# Binder positions against a DinB family protein

The most distinctive feature of this site is a methionine on a loop of the target, a bacterial DinB family protein. It is flexible, greasy and unbranched, and several binder side chains gather around it. The binder is a 65-residue minibinder. Everything below, structures and binding outcomes alike, was computed; nothing was measured in a laboratory.

Target sequence: MHTLSTELADLFARDISRVIQEIEAFPDTPSIWQTVPGVPNAAGTLALHLEGNLREFIGRQLGQIAFTRDRPLEFSARGVEKSELIARLEAVKVSIPPVIARLTDAQLGAHFPEEYMGKPIVNRQFLVHLLAHLNYHLGQVDYLRRVVTGKAAIDLAQL

Starting binder sequence: MTLMERMLQEFAEMDEEEAEQLENDFLKEVWRKFKEKGGNSPEEVLDFLKSSSEDALEAFIFFFL

Predicted starting complex, target first:
Amino acid sequence: MHTLSTELADLFARDISRVIQEIEAFPDTPSIWQTVPGVPNAAGTLALHLEGNLREFIGRQLGQIAFTRDRPLEFSARGVEKSELIARLEAVKVSIPPVIARLTDAQLGAHFPEEYMGKPIVNRQFLVHLLAHLNYHLGQVDYLRRVVTGKAAIDLAQL
Amino acid sequence: MTLMERMLQEFAEMDEEEAEQLENDFLKEVWRKFKEKGGNSPEEVLDFLKSSSEDALEAFIFFFL
């Protein structure tokens, strides 16, 4: 049965998988941390940021999964091993989409636990925002990989 | 402290090197102007974002969180 919650969960699972595929396609750990002129962050930084963002706003806030986010560390860390990044993103793929999938229509229509800059926001609207955010950084990781490795596109036809 | 107050505080506490990592050039300029005014608290950040433009607030939400 396809509900809005299961449809959103599938899209998050798909796009988290795409981030994992992108990181897997780098040949080694140093390449994941290679910077590109005019681009402020390497792919590794973006992967850590996506992990922290998804675990905080979906995992902890909507799913009550214990997590202490350290956003500054997402941007200051360097050289996290390729295998560790993949393991952390696989854990995100295991834990985050199920939180979304079990939301009822009533919960999707309810307000997110915190107001958004003085404004309440509906959970489904915020989830669409987070999906857009995930895709934005996925696109950045994809282009960083292409520039750094010179390799062709990864097959993204999994909807 | 709420999650939003913590995020605003983290924005206010960035140094120049951290600000250079911001993904959005407009948000980076907003941060620079905020620091030039001598701001350093969550309330001051929120007030500054709101008074600057809807674009500044939206950029913070999308690119900083």
């Amino acid at each position: 049965m396809h509900t809005l919650s299961t449809e959103l969960a599938d899209l998050f699972a798909r796009d988290i998988s795409r981030v994992i595929q992108e990181i897997e396609a780098f040949p080694d750990t140093p390449s994941i941390w290679q910077t590109v002129p005019g681009v402020p962050n390497a792919a590794g930084t973006l992967a850590l940021h996506l992990e922290g963002n998804l675990r905080e706003f979906i995992g902890r806030q909507l799913g009550q999964i214990a997590f202490t986010r350290d956003r500054p560390l997402e941007f200051s860390a360097r050289g996290v091993e390729k295998s560790e990044l993949i393991a952390r993103l696989e854990a995100v793929k295991v834990s985050i989409p199920p939180v979304i999938a079990r939301l009822t229509d009533a919960q999707l229509g309810a307000h997110f636990p915190e107001e958004y800059m003085g404004k309440p926001i509906v959970n489904r609207q915020f989830l669409v925002h987070l999906l857009a955010h995930l895709n934005y950084h996925l696109g950045q990781v994809d282009y960083l990989r292409r520039v750094v490795t010179g390799k062709a596109a990864i097959d993204l036809a999994q909807l | 402290m709420t999650l939003m107050e913590r995020m605003l505080q983290e924005f206010a506490e960035m140094d120049e090197e951290e600000a250079e990592q911001l993904e959005n050039d407009f948000l980076k300029e907003v941060w620079r102007k905020f620091k030039e005014k001598g701001g350093n608290s969550p309330e001051e950040v929120l007030d500054f974002l709101k008074s600057s433009s809807e674009d500044a607030l939206e950029a913070f939400i999308f690119f900083f969180l």

The methionine is M117. In the starting model it was surrounded by the binder's L8 (helix 1), L46 (helix 4) and L57, F60 and I61 (helix 5). Around this greasy patch the target offered more polar ground: E56, R60, Q61 and E114 near the start of binder helix 1, N41 and Q140 near binder helix 2 and the loop after it, and the histidines H129 and H133 near the binder's C-terminus. Each variant below was built on the baseline, meaning the best design up to that point.

## 1. T2→I/L8→H/L46→I

Predicted binding was evaluated for T2→I/L8→H/L46→I, which hurt it badly, so the baseline stayed as it was. In the baseline, L8 and L46 both rested against the target's M117, while T2, in the loop before helix 1, only grazed E114. The variant could not be placed reliably on the target, so there were no new contacts to compare. L8→H probably did some of the harm, since it put a polar ring where a greasy side chain had met M117, but the three substitutions were not separated.

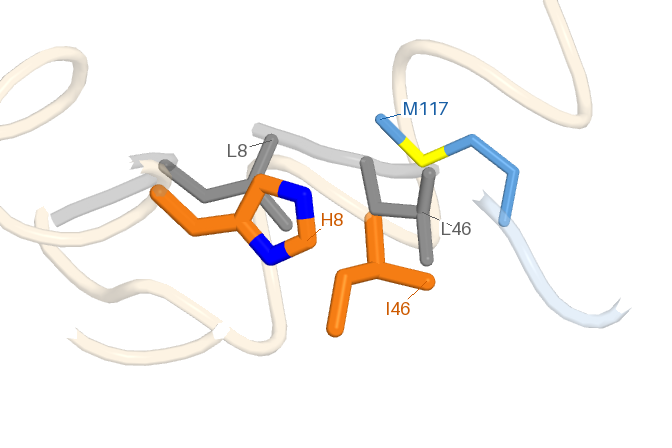
Close-up of L8→H and L46→I near the target's M117, with old side chains in gray, new ones in orange and the target's residue in blue. Throughout, dashed lines are the polar contacts of just the one model drawn; some don't hold up in repeat predictions, and the text doesn't count them.

## 2. M4→L/M7→I/F64→G

With M4→L/M7→I/F64→G introduced, the predicted affinity of the binder for the target fell sharply, and none of the three was kept. M4, on helix 1, had lain against the target's Y116 and hydrogen-bonded to E114 through its backbone. M7 made only loose contact with R69 and R71. F64, near the end of helix 5, covered R71 with its ring and also held it by a backbone hydrogen bond. Again the model gave no trustworthy placement. Glycine has no side chain to cover R71, which may have contributed.

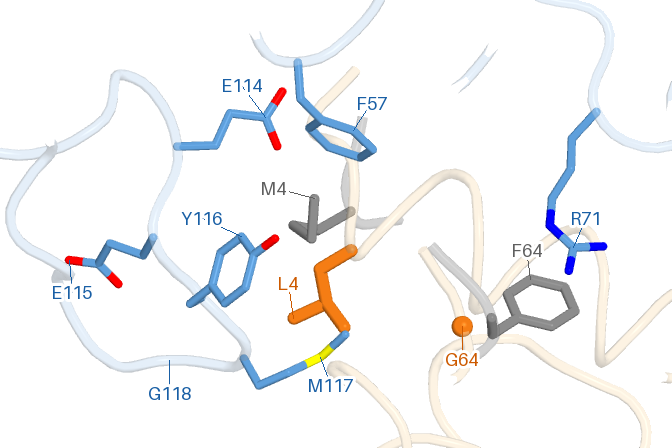
Close-up of M4→L and F64→G, with the variant laid onto the earlier design's pose, near the target's F57, R71, E114, E115, Y116, M117 and G118.

## 3. L3→T/Q21→K/L65→I

The predicted interaction was essentially undisturbed by L3→T/Q21→K/L65→I, and the baseline did not change. L3, on helix 1, had rested on the target's E56, F57, Q61 and E114; T3 kept touching E56 and F57 and added side-chain hydrogen bonds to E56, R60, Q61 and E114. On helix 2, K21 lost Q21's side-chain hydrogen bond to N41 and its contact with F75, and its positive charge sat close to the target's R78. At the C-terminal end, I65 exchanged Y116 for H133 and kept its backbone hydrogen bonds to N53 and R69. The gains at position 3 may have been offset by the losses at position 21.

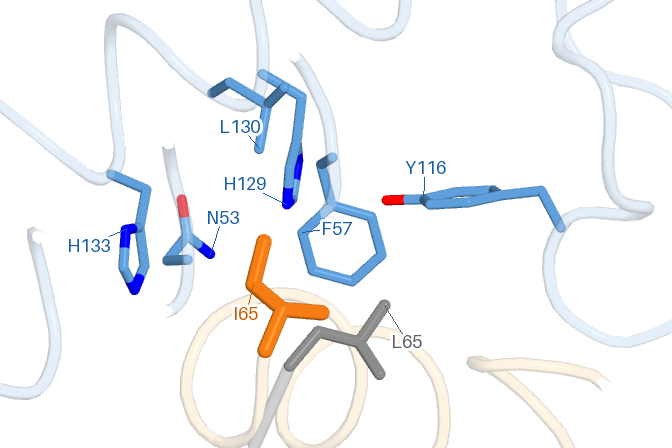
Close-up of L65→I near the target's N53, F57, Y116, H129, L130 and H133.

## 4. L3→T

Introduced into this binder alone, L3→T was a predicted improvement for binding, and it joined the baseline. Leucine had offered only greasy contact to a patch rich in polar groups. T3 hydrogen-bonded through its side chain to the target's E56, R60 and Q61, still lay against E56 and F57, and kept the backbone hydrogen bond to E114. The likely reason is polarity: threonine's hydroxyl can hydrogen-bond with these neighbors, and leucine's side chain cannot.

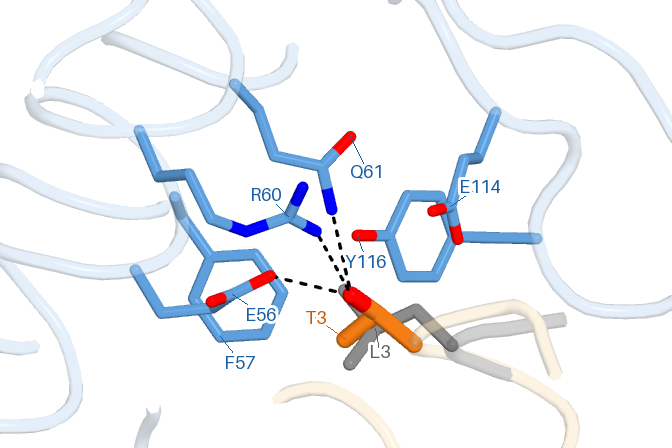
Close-up of L3→T near the target's E56, F57, R60, Q61, E114 and Y116.

## 5. L57→E/I61→M

Predicted binding was evaluated for L57→E/I61→M, which helped it, and both substitutions were carried forward. Both positions are on helix 5, and both had rested on the target's M117. E57 stayed in contact with M117 despite its charge. M61 touched Y116 as well as M117, and its backbone gained a hydrogen bond to H129. A longer, more flexible side chain at 61 may have reached more of the target, though the pair was never split to show which change mattered.

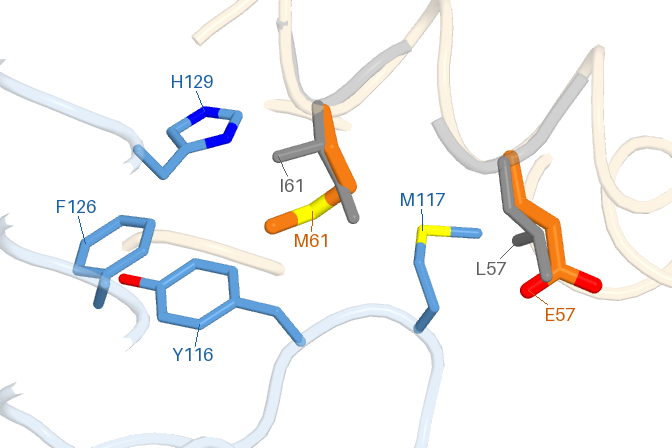
Close-up of L57→E and I61→M near the target's Y116, M117, F126 and H129.

## 6. Q9→L/E23→D/P42→A

Q9→L/E23→D/P42→A were introduced together, and the predicted affinity of the binder for the target rose; all three entered the baseline. Only position 23, in the loop after helix 2, met the target directly. There E23 had hydrogen-bonded to N41 and Q140 and touched H137, while the shorter D23 kept only Q140. Positions 9 and 42 made no lasting contact before or after. Elsewhere, M4 moved onto E114, F60 reached Y116, and E57 gained a backbone hydrogen bond to Y116, while M61 lost its hold on M117 and H129. These mixed changes do not clearly explain the gain.

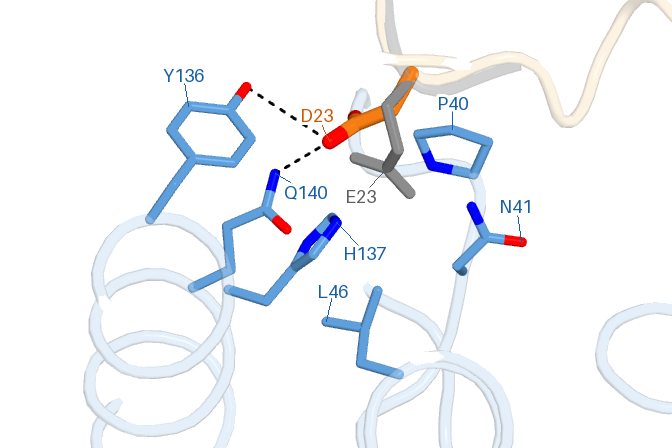
Close-up of E23→D near the target's P40, N41, L46, Y136, H137 and Q140.

## 7. E57→I/F60→Y/M61→L

The interaction was predicted to be undermined by E57→I/F60→Y/M61→L, all on helix 5, and the baseline was retained. E57 had touched the target's M117 and hydrogen-bonded to Y116 through its backbone; I57 kept only M117. F60 had rested on both Y116 and M117; Y60 kept only M117. L61 did better, touching Y116 and M117 with a backbone hydrogen bond to H129. The weaker hold on Y116 at positions 57 and 60 is a plausible cause, but no single substitution can be blamed.

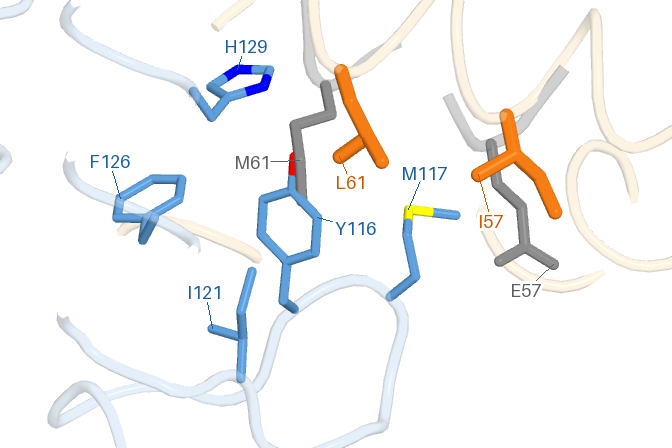
Close-up of E57→I and M61→L near the target's Y116, M117, I121, F126 and H129.

## 8. L8→M/E44→D/L65→I

Introduced into this binder, L8→M/E44→D/L65→I was a predicted improvement for binding, and all three were carried forward. By this stage L8 made only slight contact with the target's M117; M8 lay against Y116 instead. I65 gave up Y116, gained H133, and kept F57, F126 and the backbone hydrogen bonds to N53 and R69. Position 44, on helix 4, had no steady contact with either residue. Methionine's greater length may have let position 8 reach Y116, but its share of the gain is unknown.

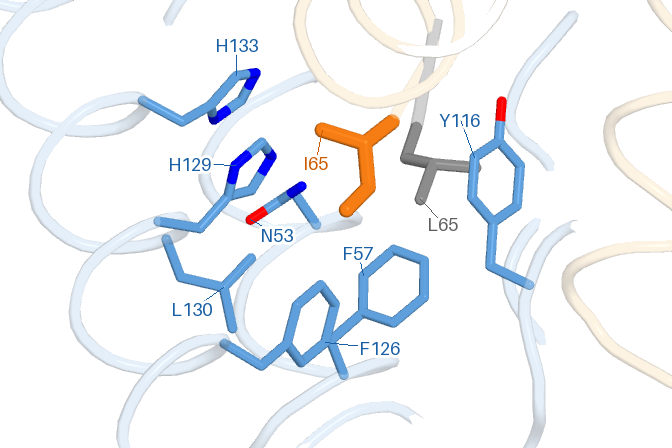
Close-up of L65→I near the target's N53, F57, Y116, F126, H129, L130 and H133.

## 9. T2→R/T3→W

Predicted binding was evaluated for T2→R/T3→W, which hurt it badly, and the baseline kept both threonines. R2 still lay against the target's E114, as T2 had. The larger change came at position 3: W3 touched F57, F112 and E114 and hydrogen-bonded to E114, but lost T3's hydrogen bonds to E56, R60 and Q61. The bulky aromatic ring probably suited this polar patch less well than the small hydroxyl side chain.

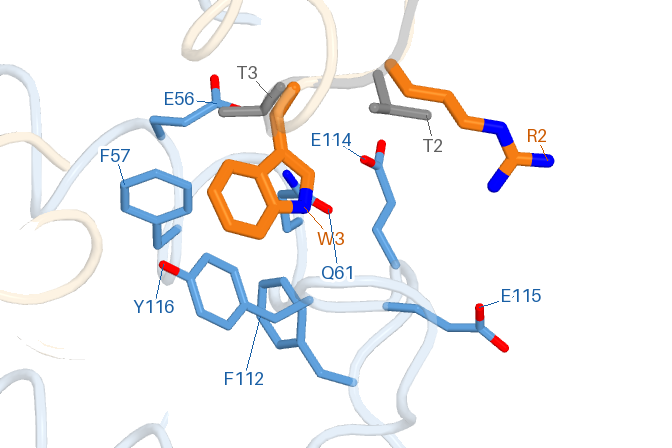
Close-up of T2→R and T3→W near the target's E56, F57, Q61, F112, E114, E115 and Y116.

## 10. L49→N/F60→M

With L49→N/F60→M in place, the predicted affinity of the binder for the target fell steeply, and neither was adopted. L49, on helix 4, had made light contact with the target's Y116 and M117, and F60, on helix 5, had rested on Y116. The variant's position on the target could not be modelled with confidence, so the contacts offer no direct explanation. L49→N placed a polar side chain beside greasy M117, and F60→M removed an aromatic ring; either could have contributed.

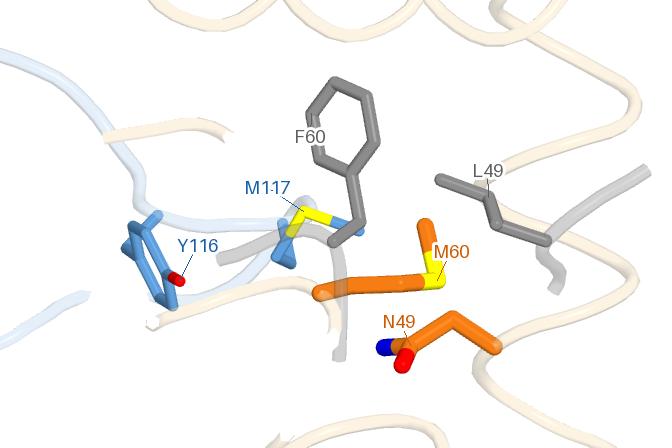
Close-up of L49→N and F60→M near the target's Y116 and M117.

## 11. E20→Y/Q21→N/M61→V

The interaction was predicted to be severely undermined by E20→Y/Q21→N/M61→V, so the baseline was unchanged. Position 20, on helix 2, only grazed the target's P40 with either residue. N21 kept its backbone hydrogen bond to N41 but lost Q21's side-chain hydrogen bonds to N41 and to the backbone of F75. V61 exchanged F126 for M117 and kept Y116 and H129. Asparagine is shorter than glutamine, which probably explains the lost reach at 21, although the three effects were not separated.

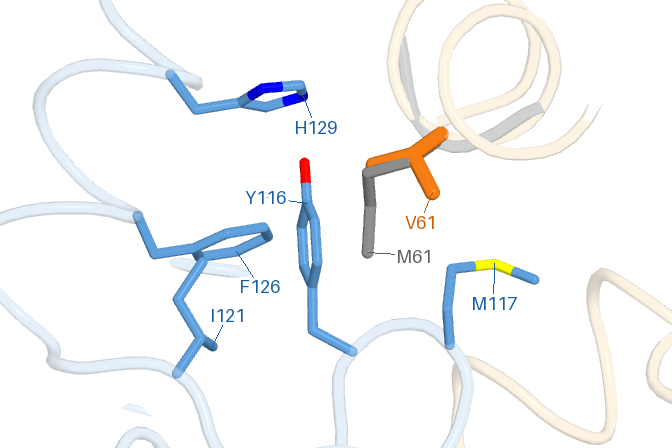
Close-up of M61→V near the target's Y116, M117, I121, F126 and H129.

## 12. E57→R

Introduced into this binder, E57→R was a roughly neutral change for predicted binding, and E57 stayed in the baseline. The substitution reversed the charge at this helix 5 position, yet R57 still touched the target's M117 and kept the backbone hydrogen bond to Y116. The only recorded loss was M7's contact with F57 of the target. The sign of the charge seemed to matter little here, perhaps because both long side chains could rest on M117.

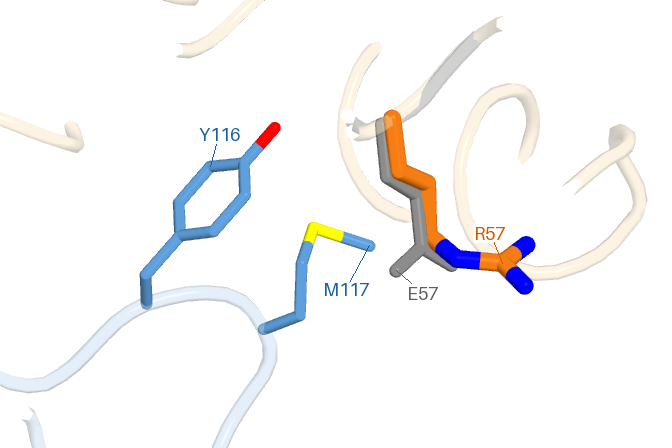
Close-up of E57→R near the target's Y116 and M117.

## 13. E20→L/L46→V

Predicted binding was evaluated for E20→L/L46→V, which hurt it, and neither was kept. L20 only brushed the target's P40, as E20 had. On helix 4, L46 had rested on M117, whereas V46 hardly reached it. I65 also lost its contacts with F126 and H133. Valine is smaller than leucine, so weaker cover of M117 is a reasonable inference, though E20→L was present too.

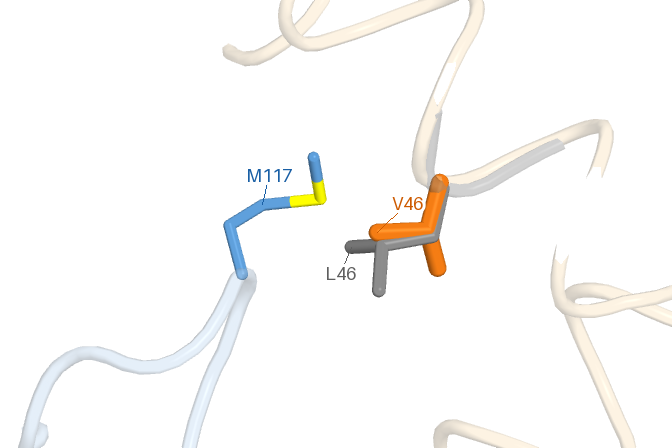
Close-up of L46→V near the target's M117.

## 14. L49→I

With L49→I introduced, the predicted affinity of the binder for the target held about steady, and L49 remained. The baseline leucine, on helix 4, had only light contact with the target's Y116 and M117. I49 rested more firmly on M117, and M8 also came to touch it. The two side chains are equally greasy and similar in size, which fits the small effect.

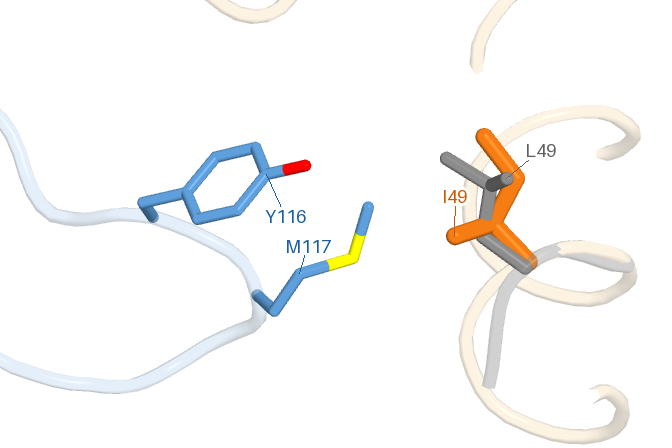
Close-up of L49→I near the target's Y116 and M117.

## 15. T3→R/D23→N/F63→Y

The interaction was predicted to be severely undermined by T3→R/D23→N/F63→Y, and the baseline was kept. T3 had hydrogen-bonded to the target's E56, R60, Q61 and E114, D23 to Y136 and Q140, and F63, on helix 5, had lain against Y136. No dependable placement emerged, so the loss cannot be traced to any one position. One possible factor is that R3 would have brought a positive charge into a patch that includes the target's R60.

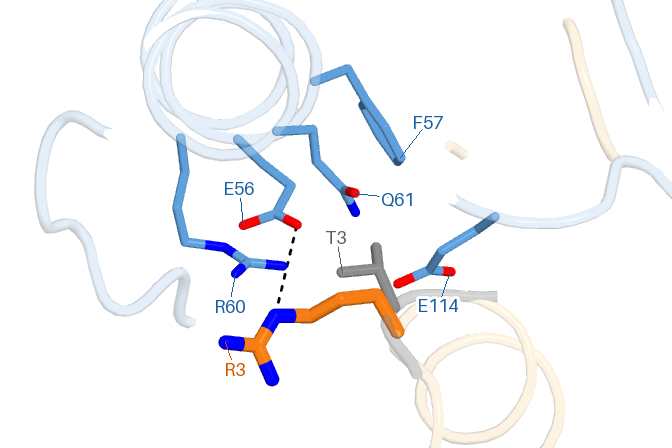
Close-up of T3→R near the target's E56, F57, R60, Q61 and E114.

## 16. M8→L/F64→L/I65→L

Introduced into this binder, M8→L/F64→L/I65→L was a severe setback for predicted binding, and none was adopted. L8 lost M8's contact with the target's Y116. L64 kept the backbone hydrogen bond to R71 but no longer covered that residue. L65 kept F57, F126 and its backbone hydrogen bonds but lost H133. D23's hydrogen bond to Y136 and M61's backbone hydrogen bond to H129 also disappeared. Leucine is smaller than phenylalanine and has no ring, which may explain the loss over R71, but the drop belongs to the trio.

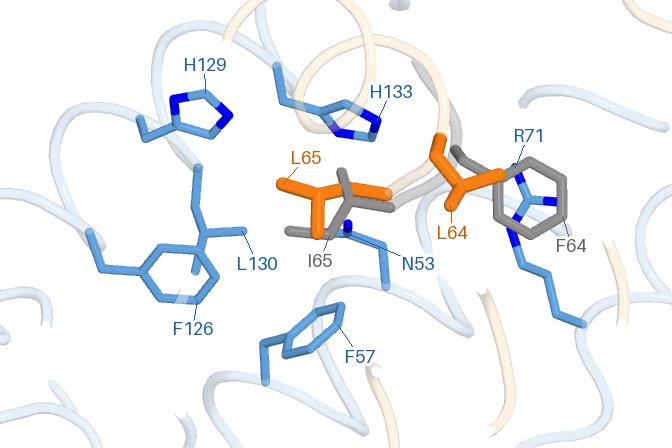
Close-up of F64→L and I65→L near the target's N53, F57, R71, F126, H129, L130 and H133.

## The final design

The best design was the baseline reached with L8→M/E44→D/L65→I. It also carried L3→T, Q9→L, E23→D, P42→A, L57→E and I61→M, and was predicted to bind far better than the starting design.

Final binder sequence: MTTMERMMLEFAEMDEEEAEQLDNDFLKEVWRKFKEKGGNSAEDVLDFLKSSSEDAEEAFMFFFI

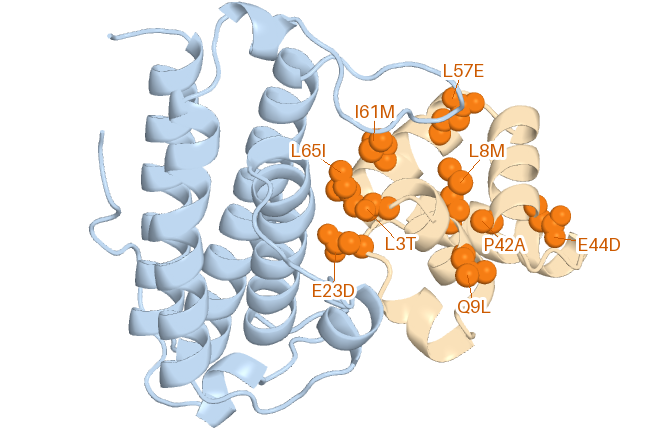
The whole final complex, with the target in pale blue, the binder in pale orange and the side chains that differ from the start as orange spheres.

## What this target wants from a binder

The predictions favored a small hydroxyl side chain at position 3, facing E56, R60, Q61 and E114 of the target. L3→T is the clearest lesson, because it was tested alone. Tryptophan and arginine there appeared only in variants that fell badly, each with other substitutions.

Around M117 and Y116, the predictions favored greasy side chains with enough reach: leucine at 46, methionine at 8 and 61, and phenylalanine at 60. Alternatives at 46 and 60 appeared only in losing combinations, so the preference is suggestive rather than proven. At 61, leucine and valine kept many contacts, and their own cost is unknown. Position 49 accepted leucine or isoleucine, while asparagine came with a steep loss in a pair. Position 57 tolerated either charge, provided that it still met M117 and Y116.

At the edges, glutamine at 21 suited N41 and F75, and the acid at 23 hydrogen-bonded to Q140. Lysine at 21 was tolerated within a neutral trio; asparagine at either position came only in variants that fell badly. Phenylalanine at 64 covered R71, and both variants that removed its ring fell sharply, though never alone. Position 65 worked with leucine or isoleucine, held largely by backbone hydrogen bonds to N53 and R69. F62, which lay among H129, A132, H133 and Y136, was never varied.

The predictions therefore favor keeping helix 5's aromatic residues, covering M117 with flexible greasy side chains, and placing small polar groups by the E56–Q61 patch. They advise against bulk at position 3, shortened side chains at 21 and 46, and polar replacements beside M117 unless, as at 57, the contact survives.